# Substitutions in a nanobody designed against acyl carrier protein

The target is a bacterial acyl carrier protein.

Target sequence: MNNEKIFKDLIAQYSDIEAKDITNEMSFRDELGLSSLDFMSFLGDLEDTFDIELDEKKALEIKTVGDAFNYLDSLQEAVVCHA

Starting nanobody, numbered sequentially along the chain: QVQLQESGGGLVQPGGSLRLSCAASGFPFSKKVMYWVRQAPEKGLEWVSTILGRGGIAYYKDSVKGRFTVSRDNAKNTLYLQMNSLKPEDAAQYYCAKLDEGGGDLLEPNLALLYRGQGTQVTVSS

The two are predicted to dock like this:
Amino acid sequence: MNNEKIFKDLIAQYSDIEAKDITNEMSFRDELGLSSLDFMSFLGDLEDTFDIELDEKKALEIKTVGDAFNYLDSLQEAVVCHA
Amino acid sequence: QVQLQESGGGLVQPGGSLRLSCAASGFPFSKKVMYWVRQAPEKGLEWVSTILGRGGIAYYKDSVKGRFTVSRDNAKNTLYLQMNSLKPEDAAQYYCAKLDEGGGDLLEPNLALLYRGQGTQVTVSS
Repeated sequence: MNNEKIFKDLIAQYSDIEAKDITNEMSFRDELGLSSLDFMSFLGDLEDTFDIELDEKKALEIKTVGDAFNYLDSLQEAVVCHA
Repeated sequence: QVQLQESGGGLVQPGGSLRLSCAASGFPFSKKVMYWVRQAPEKGLEWVSTILGRGGIAYYKDSVKGRFTVSRDNAKNTLYLQMNSLKPEDAAQYYCAKLDEGGGDLLEPNLALLYRGQGTQVTVSS
């Protein structure tokens, strides 16, 4: 599934770390170096790109790349899985 | 009402260049992932390129990498495809497109589900 590639490319716009080197264990703040404003901009990019609306409470719990990707993945599956 | 109108197609010799344009209206263009797809006679739709809304991040079918460049001007709601070093196999009806509904793989979408314009014809012949 190529959505992980797009996801990491979006993160890389805000970090000196190249998309290919981003791992799920990396934190947005400590390892990737995103400011709070960068992180909020990244979340906006996710919403726009994947045409989703993030729940504010759950978005505040995101610390790592893996947290964000799992949340994105769950929202996209929810669109189809209640049919 | 969503509208996509492609233009800029034409007849060109092998090795030549064309620049396609797509005028968009009726949706928040600057936020949406946009696509170029093409269809040769008696063939199915083929993905050519994807461009993300704001980041300038773009993706290409392997056979067009290095020859085609997708871009957008969000102030003008216009999508572009610069096609260089054109080959006979590039001849097709070219469409700009967007997803109608969310979900799925953005880089390899179900092409039948894309909303497309009327298209513009690219012909490559000596």

Every structure here is computed, and every verdict on binding comes from a prediction about the interface, not from a measurement.

## Y to H at position 59, G to N at position 103

The binder's Y59, in CDR2, rests against target K5, I6 and D9 and hydrogen bonds to D9. Its G103, in CDR3, grazes target Q76. Is a candidate with H59 and N103 predicted to bind more tightly than the starting design?

Result: No; predicted binding is far weaker.

The candidate has no reliable pose on the target. Histidine may be too short to reproduce the tyrosine's contacts, but either substitution could be responsible. The starting design remains the running best.

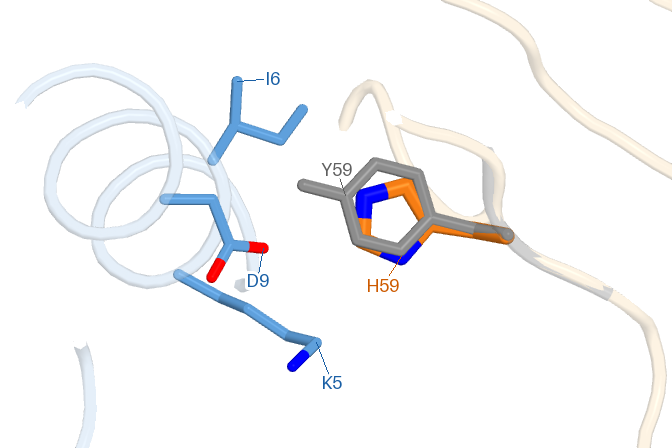
Y to H at position 59, overlaid on the earlier pose, with the old side chain gray, the new one orange and target K5, I6 and D9 blue. Dashes in these pictures mark polar contacts in a single prediction; the text counts only contacts that most of the models share.

## Y to S at position 59, D to Q at position 105

Serine removes the binder's Y59 ring from target K5, I6 and D9. Glutamine replaces D105 in CDR3, which touches target N2 and hydrogen bonds to its backbone. Is the predicted effect on affinity positive, negative, or null?

Result: Negative, by a large margin.

No trustworthy complex emerges, and neither substitution is kept. Losing the broad aromatic surface is a plausible cause, though this pair alone cannot show it.

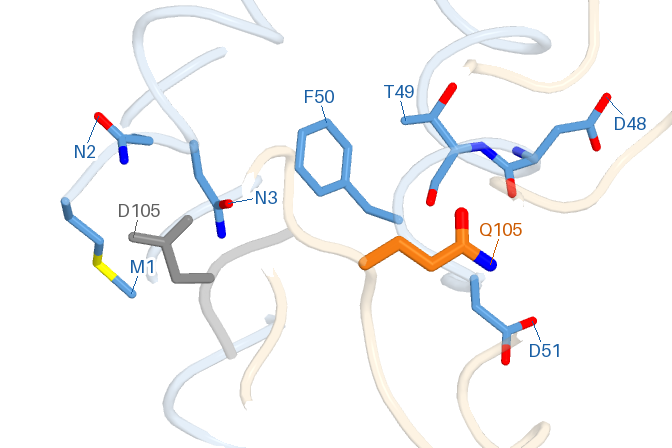
D to Q at position 105, overlaid on the earlier pose, with target residues including N2, N3, T49 and F50.

## L to I at position 107

The binder's L107, in CDR3, sits against target N2, K5 and I6. Is isoleucine expected to make the binder stickier to the target?

Result: Yes, stickier in the prediction, and I107 joins the running best.

Isoleucine touches the same residues. It is just as large as leucine and also hydrophobic, but branches closer to the backbone, which may fit this surface better or steady the loop.

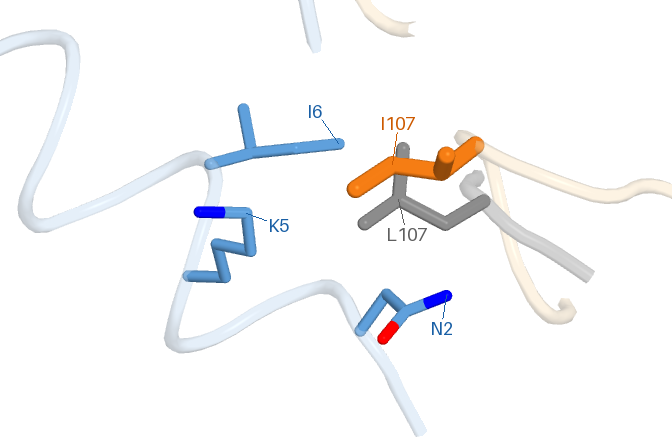
L to I at position 107, with target N2, K5 and I6.

## V to I at position 33

In CDR1, the binder's V33 leans on target T49. With the slightly larger isoleucine here, is the candidate predicted to bind more tightly than the running best?

Result: Yes, it is predicted to bind more tightly, and I33 is carried forward alongside I107.

The contacts do not explain the gain. I33 only brushes T49, and the binder's L106 loses its packing against target I6 and T49.

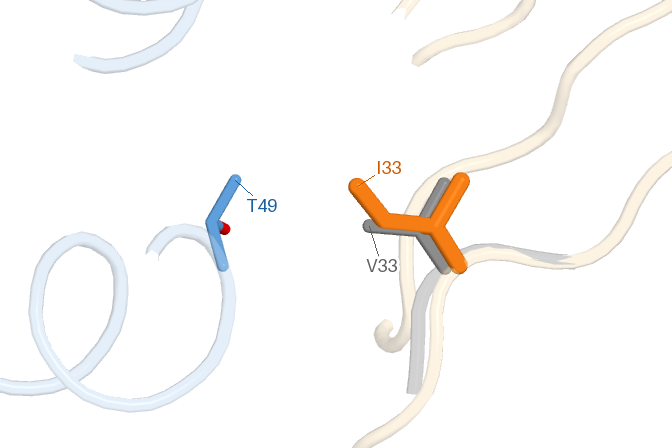
V to I at position 33, with target T49.

## L to P at position 106

The binder's L106, in CDR3, nestles against target N3 and F50, and its backbone hydrogen bonds to N3. Is proline's computed effect on affinity positive, negative, or null?

Result: Strongly negative, so L106 stays.

The binder can no longer be placed with confidence. Proline restricts the backbone, lacks an amide hydrogen and has less reach than leucine, so it could disrupt both the hydrogen bond and the packing.

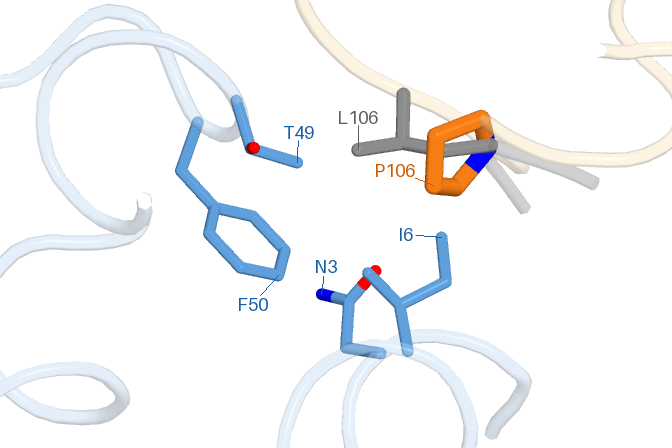
L to P at position 106, with target N3, I6, T49 and F50.

## I to T at position 33, I to A at position 107

The binder's I33 skims target T49, while its I107 lies against target N2, K5 and I6. Are polar threonine and small alanine expected to make it stickier?

Result: No, far less sticky in the prediction. Both isoleucines remain.

There is no dependable pose to inspect. Alanine probably leaves much of the space at position 107 empty, although threonine's share of the loss is unknown.

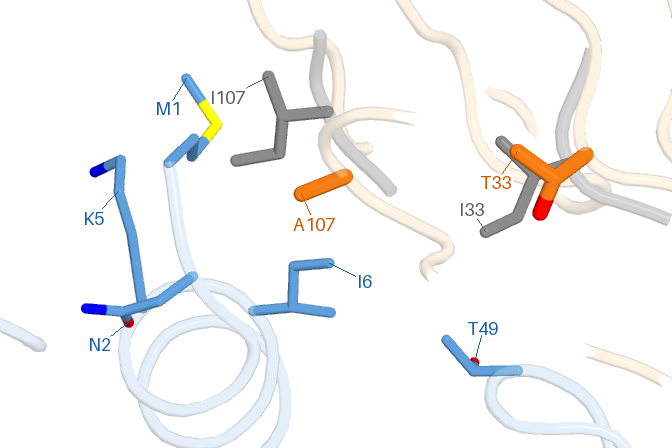
I to A at position 107 and I to T at position 33, with target M1, N2, K5, I6 and T49.

## N to D at position 110

The binder's N110, in CDR3, makes no consistent contact with the target. Aspartate has a similar shape but a negative charge. Is this candidate predicted to bind more tightly than the running best?

Result: No, predicted binding is essentially unchanged, and N110 is retained.

D110 finds no lasting partner either, though the binder's I33 now settles against target T49. The added charge probably lies too far from the interface to matter.

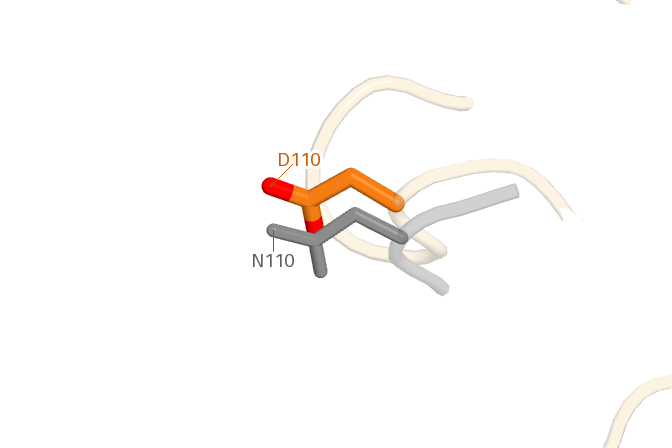
N to D at position 110, with no target residue near enough to draw.

## E to D at position 108

In the running best, E108 of CDR3 makes only glancing contact with target N2. Aspartate keeps the charge on a shorter side chain. Is the predicted effect on affinity positive, negative, or null?

Result: Negative, so E108 stays.

D108 grazes N2 as well, leaving the loss unexplained by the contacts. Even a conservative substitution at a lightly engaged position can carry a cost.

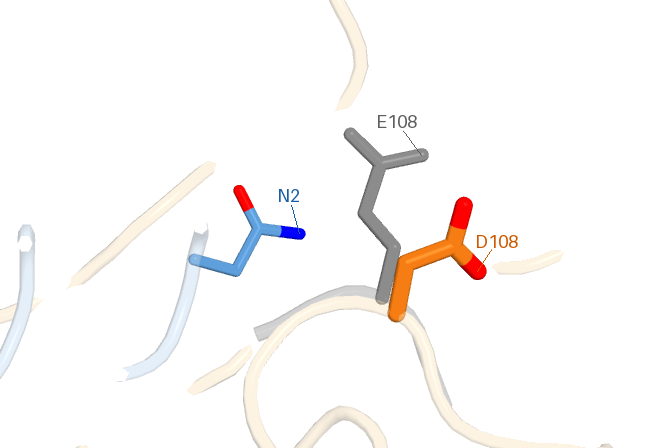
E to D at position 108, with target N2.

## K to R at position 31

The binder's K31, in CDR1, lies against the acidic target residue D48. Is arginine, also positively charged, expected to make the binder stickier?

Result: No, about equally sticky in the prediction. K31 is kept.

R31 preserves the packing and adds a salt bridge to D48. Lysine may already supply most of the available electrostatic attraction, leaving little for the new bridge to add.

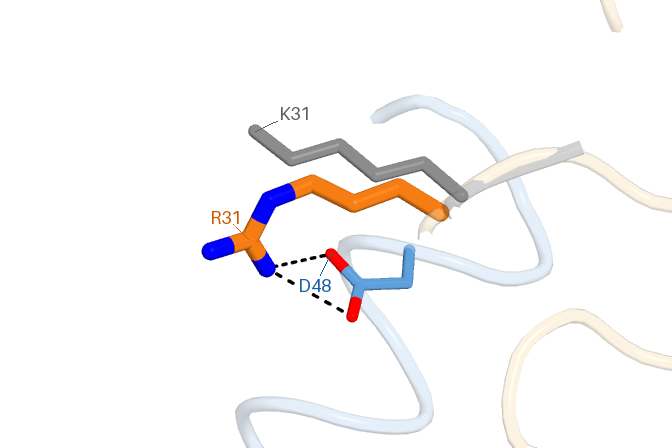
K to R at position 31, with target D48.

## D to Q at position 105

The binder's D105 rests against target N2 and hydrogen bonds to it. With glutamine as the only substitution this time, is the candidate predicted to bind more tightly than the running best?

Result: No; predicted binding is weaker, and D105 remains.

Q105 loses the hydrogen bond and merely brushes target N2 and N3, although the binder's L106 regains contact with target I6. The short, charged aspartate seems better placed to meet N2. The loss is smaller than when S59 accompanies Q105, which suggests that serine does harm of its own, though the two backgrounds differ.

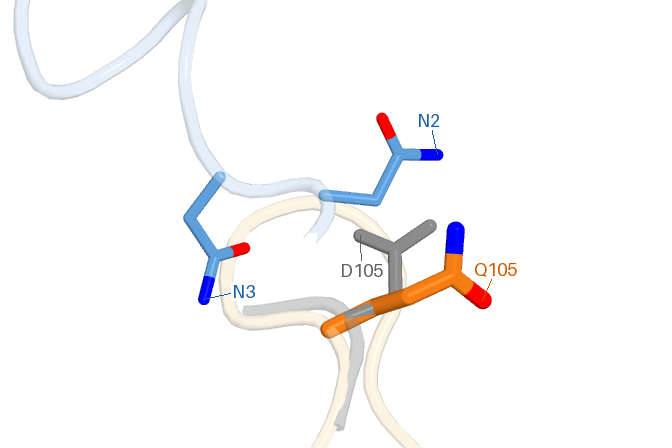
D to Q at position 105, with target N2 and N3.

## R to F at position 54, Y to N at position 59

Both positions belong to the binder's CDR2. R54 forms a salt bridge with target D45, while Y59 covers target K5, I6 and D9 and hydrogen bonds to D9. Is the computed effect of F54 and N59 on affinity positive, negative, or null?

Result: Sharply negative. Neither is carried forward.

The prediction yields no convincing pose. Phenylalanine cannot form a salt bridge and asparagine lacks tyrosine's ring, so either could account for the loss.

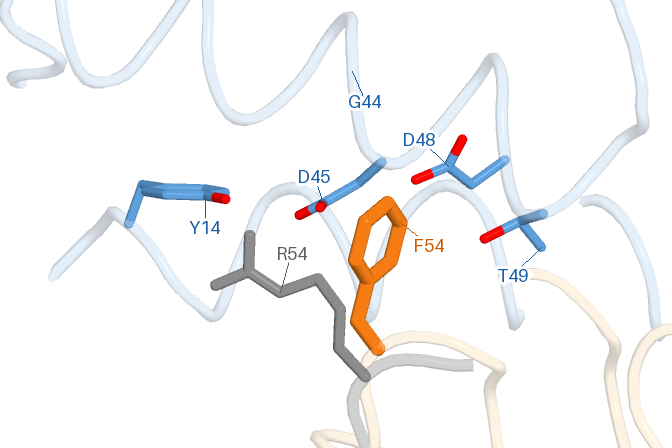
R to F at position 54, overlaid on the earlier pose, with target Y14, G44, D45, D48 and T49.

## I to D at position 107

The binder's I107 presents a hydrocarbon surface to target N2, K5 and I6. Is a negatively charged aspartate, close to that lysine, expected to make the binder stickier?

Result: No, much less sticky in the prediction, so I107 stays.

The binder's placement becomes uncertain. Stripping water from a charged group beside target I6 probably costs more than any attraction to K5 repays.

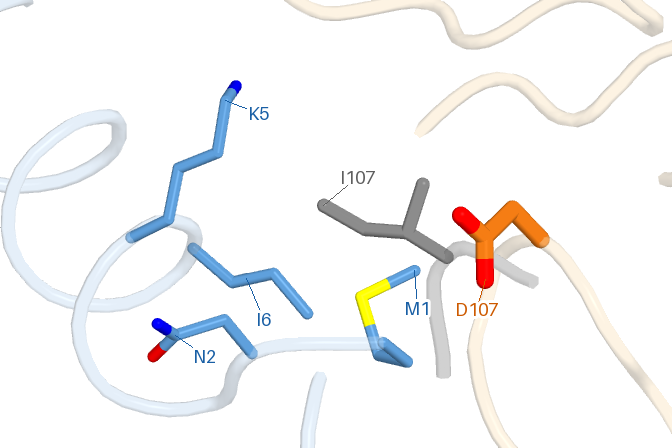
I to D at position 107, with target M1, N2, K5 and I6.

## I to H at position 57, I to L at position 107

The binder's I57, in CDR2, lies along a target helix at D9, L10 and Q13. Its I107, against target N2, K5 and I6, returns to the original leucine. Is the candidate with H57 and L107 predicted to bind more tightly than the running best?

Result: No; predicted binding is far weaker, and both substitutions are dropped.

No reliable pose is found. Leucine is the less favored residue at 107, yet the starting design holds a pose with it. That hints that polar histidine fits poorly beside target L10, although H57 is not tested alone.

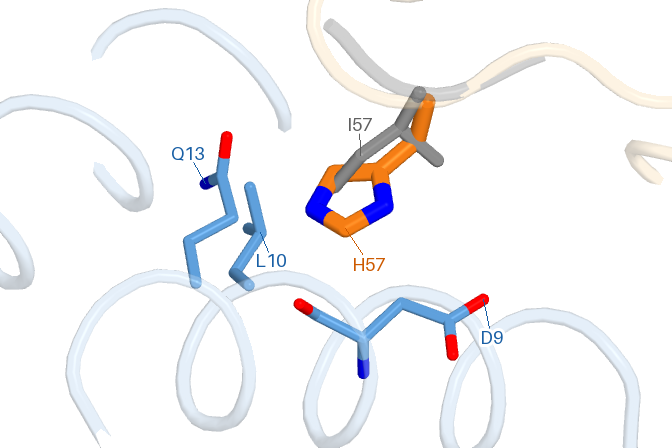
I to H at position 57, overlaid on the earlier pose, with target D9, L10 and Q13.

## L to V at position 52, G to Y at position 102

The binder's L52, in CDR2, touches target L10 and T49, while its G102, in CDR3, has no stable partner on the target. Valine trims the first position and tyrosine adds a ring at the second. Is the predicted effect on affinity positive, negative, or null?

Result: Positive. V52 and Y102 both enter the running best.

V52 now meets target I6, and Y102 lies against target F50 and D51. Elsewhere, the binder's L106 regains target T49, while its Y59 stops packing against target D9 but keeps the hydrogen bond. The new aromatic contact is an appealing explanation, but repacking around valine could matter too, so the credit belongs to the pair.

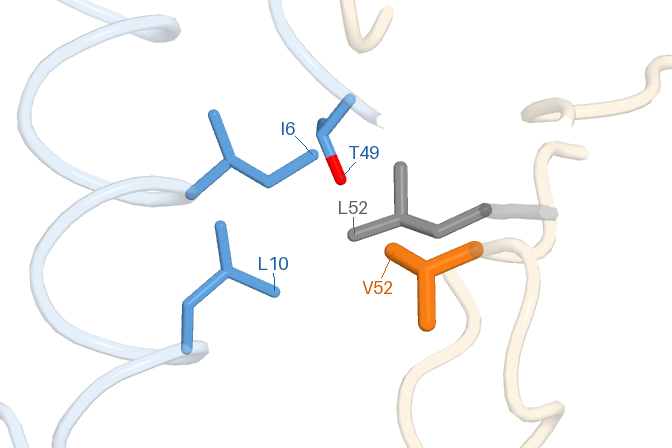
L to V at position 52, with target I6, L10 and T49.

## K to N at position 31

The binder's K31 still rests against target D48. Is the shorter, neutral asparagine expected to make the binder stickier?

Result: No, less sticky in the prediction. K31 remains.

N31 also touches D48, but other contacts shift. The binder's V52 moves from target I6 to T49, and its L106 loses T49. Its R54 gains a salt bridge to D48, and its G55 a backbone hydrogen bond to target Q13. Since arginine is tolerated at 31, the missing positive charge is a likely cause of the loss.

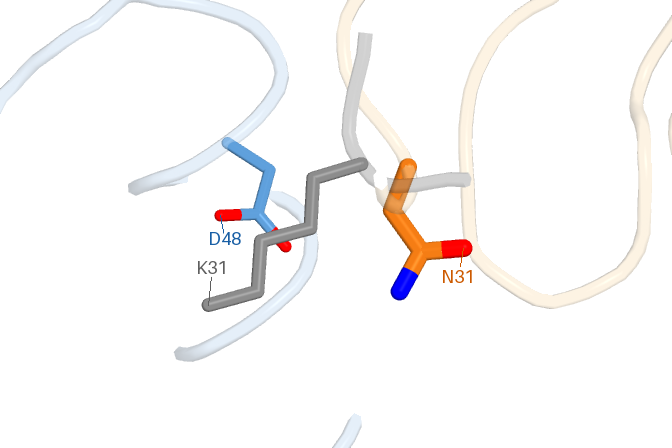
K to N at position 31, with target D48.

## K to Y at position 31, G to R at position 103

Tyrosine replaces the binder's K31 beside target D48, and arginine replaces its G103, which lightly touches target Q76. Is this candidate predicted to bind more tightly than the running best?

Result: No; predicted binding is weaker, and neither substitution is kept.

Y31 stays against D48, while R103 finds no consistent partner. The binder's V52 loses target I6, and its L106 loses target T49. This fits a preference for positive charge at 31, but giving up a flexible glycine could also contribute.

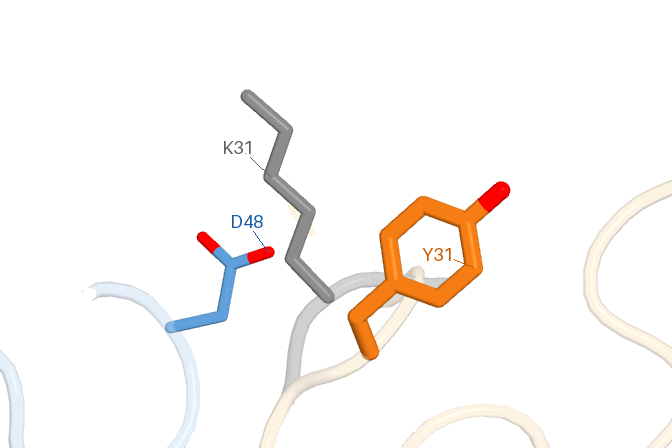
K to Y at position 31, with target D48.

## What this target wants from a binder

The best design overall carries V to I at position 33, L to V at position 52, G to Y at position 102 and L to I at position 107. It is predicted to bind far better than the starting design, with a confidently modelled interface.

Final sequence: QVQLQESGGGLVQPGGSLRLSCAASGFPFSKKIMYWVRQAPEKGLEWVSTIVGRGGIAYYKDSVKGRFTVSRDNAKNTLYLQMNSLKPEDAAQYYCAKLDEYGGDLIEPNLALLYRGQGTQVTVSS

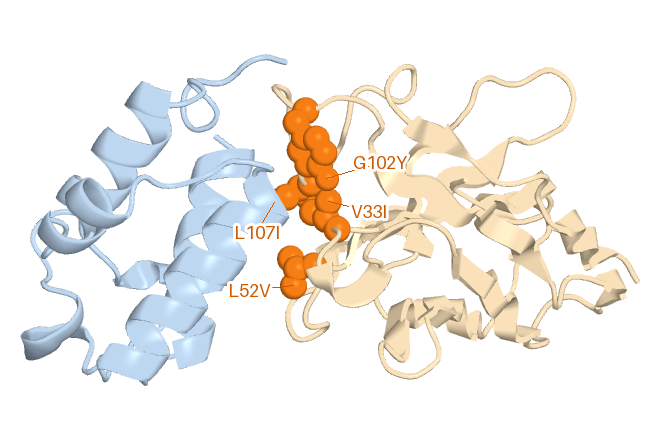
The whole final complex, with the target pale blue, the binder pale orange and the side chains that differ from the start as orange spheres.

Along the target's first helix, the predictions favor branched hydrophobic side chains: binder I107 against target N2, K5 and I6, and binder I57 against target D9, L10 and Q13. Binder Y59 adds a ring over K5 and I6 and a hydrogen bond to D9. Every candidate that replaces it fares far worse, though always with a second substitution.

At the start of that helix, they favor precise polar contacts from CDR3. Binder D105 hydrogen bonds to target N2, and the backbones of binder G104 and L106 to target N3. L106 also reaches target T49 and F50. Binder Y102, over target F50 and D51, is favored jointly with the compact V52 against target I6.

Opposite the target's acidic D45, D48 and D51, the modelled interface places the binder's positively charged R54, K31 and K32, respectively. The evidence is clearest at 31, where lysine or arginine serves; K32 is untested. Binder I33 and E108 are also preferred, for reasons the contacts do not reveal.

The predictions argue against proline at binder position 106, aspartate at 107 or 108, glutamine at 105 and losing the positive charge at 31. Less directly, they warn against shrinking the side chain at 59 or 107, or putting a polar one at 57.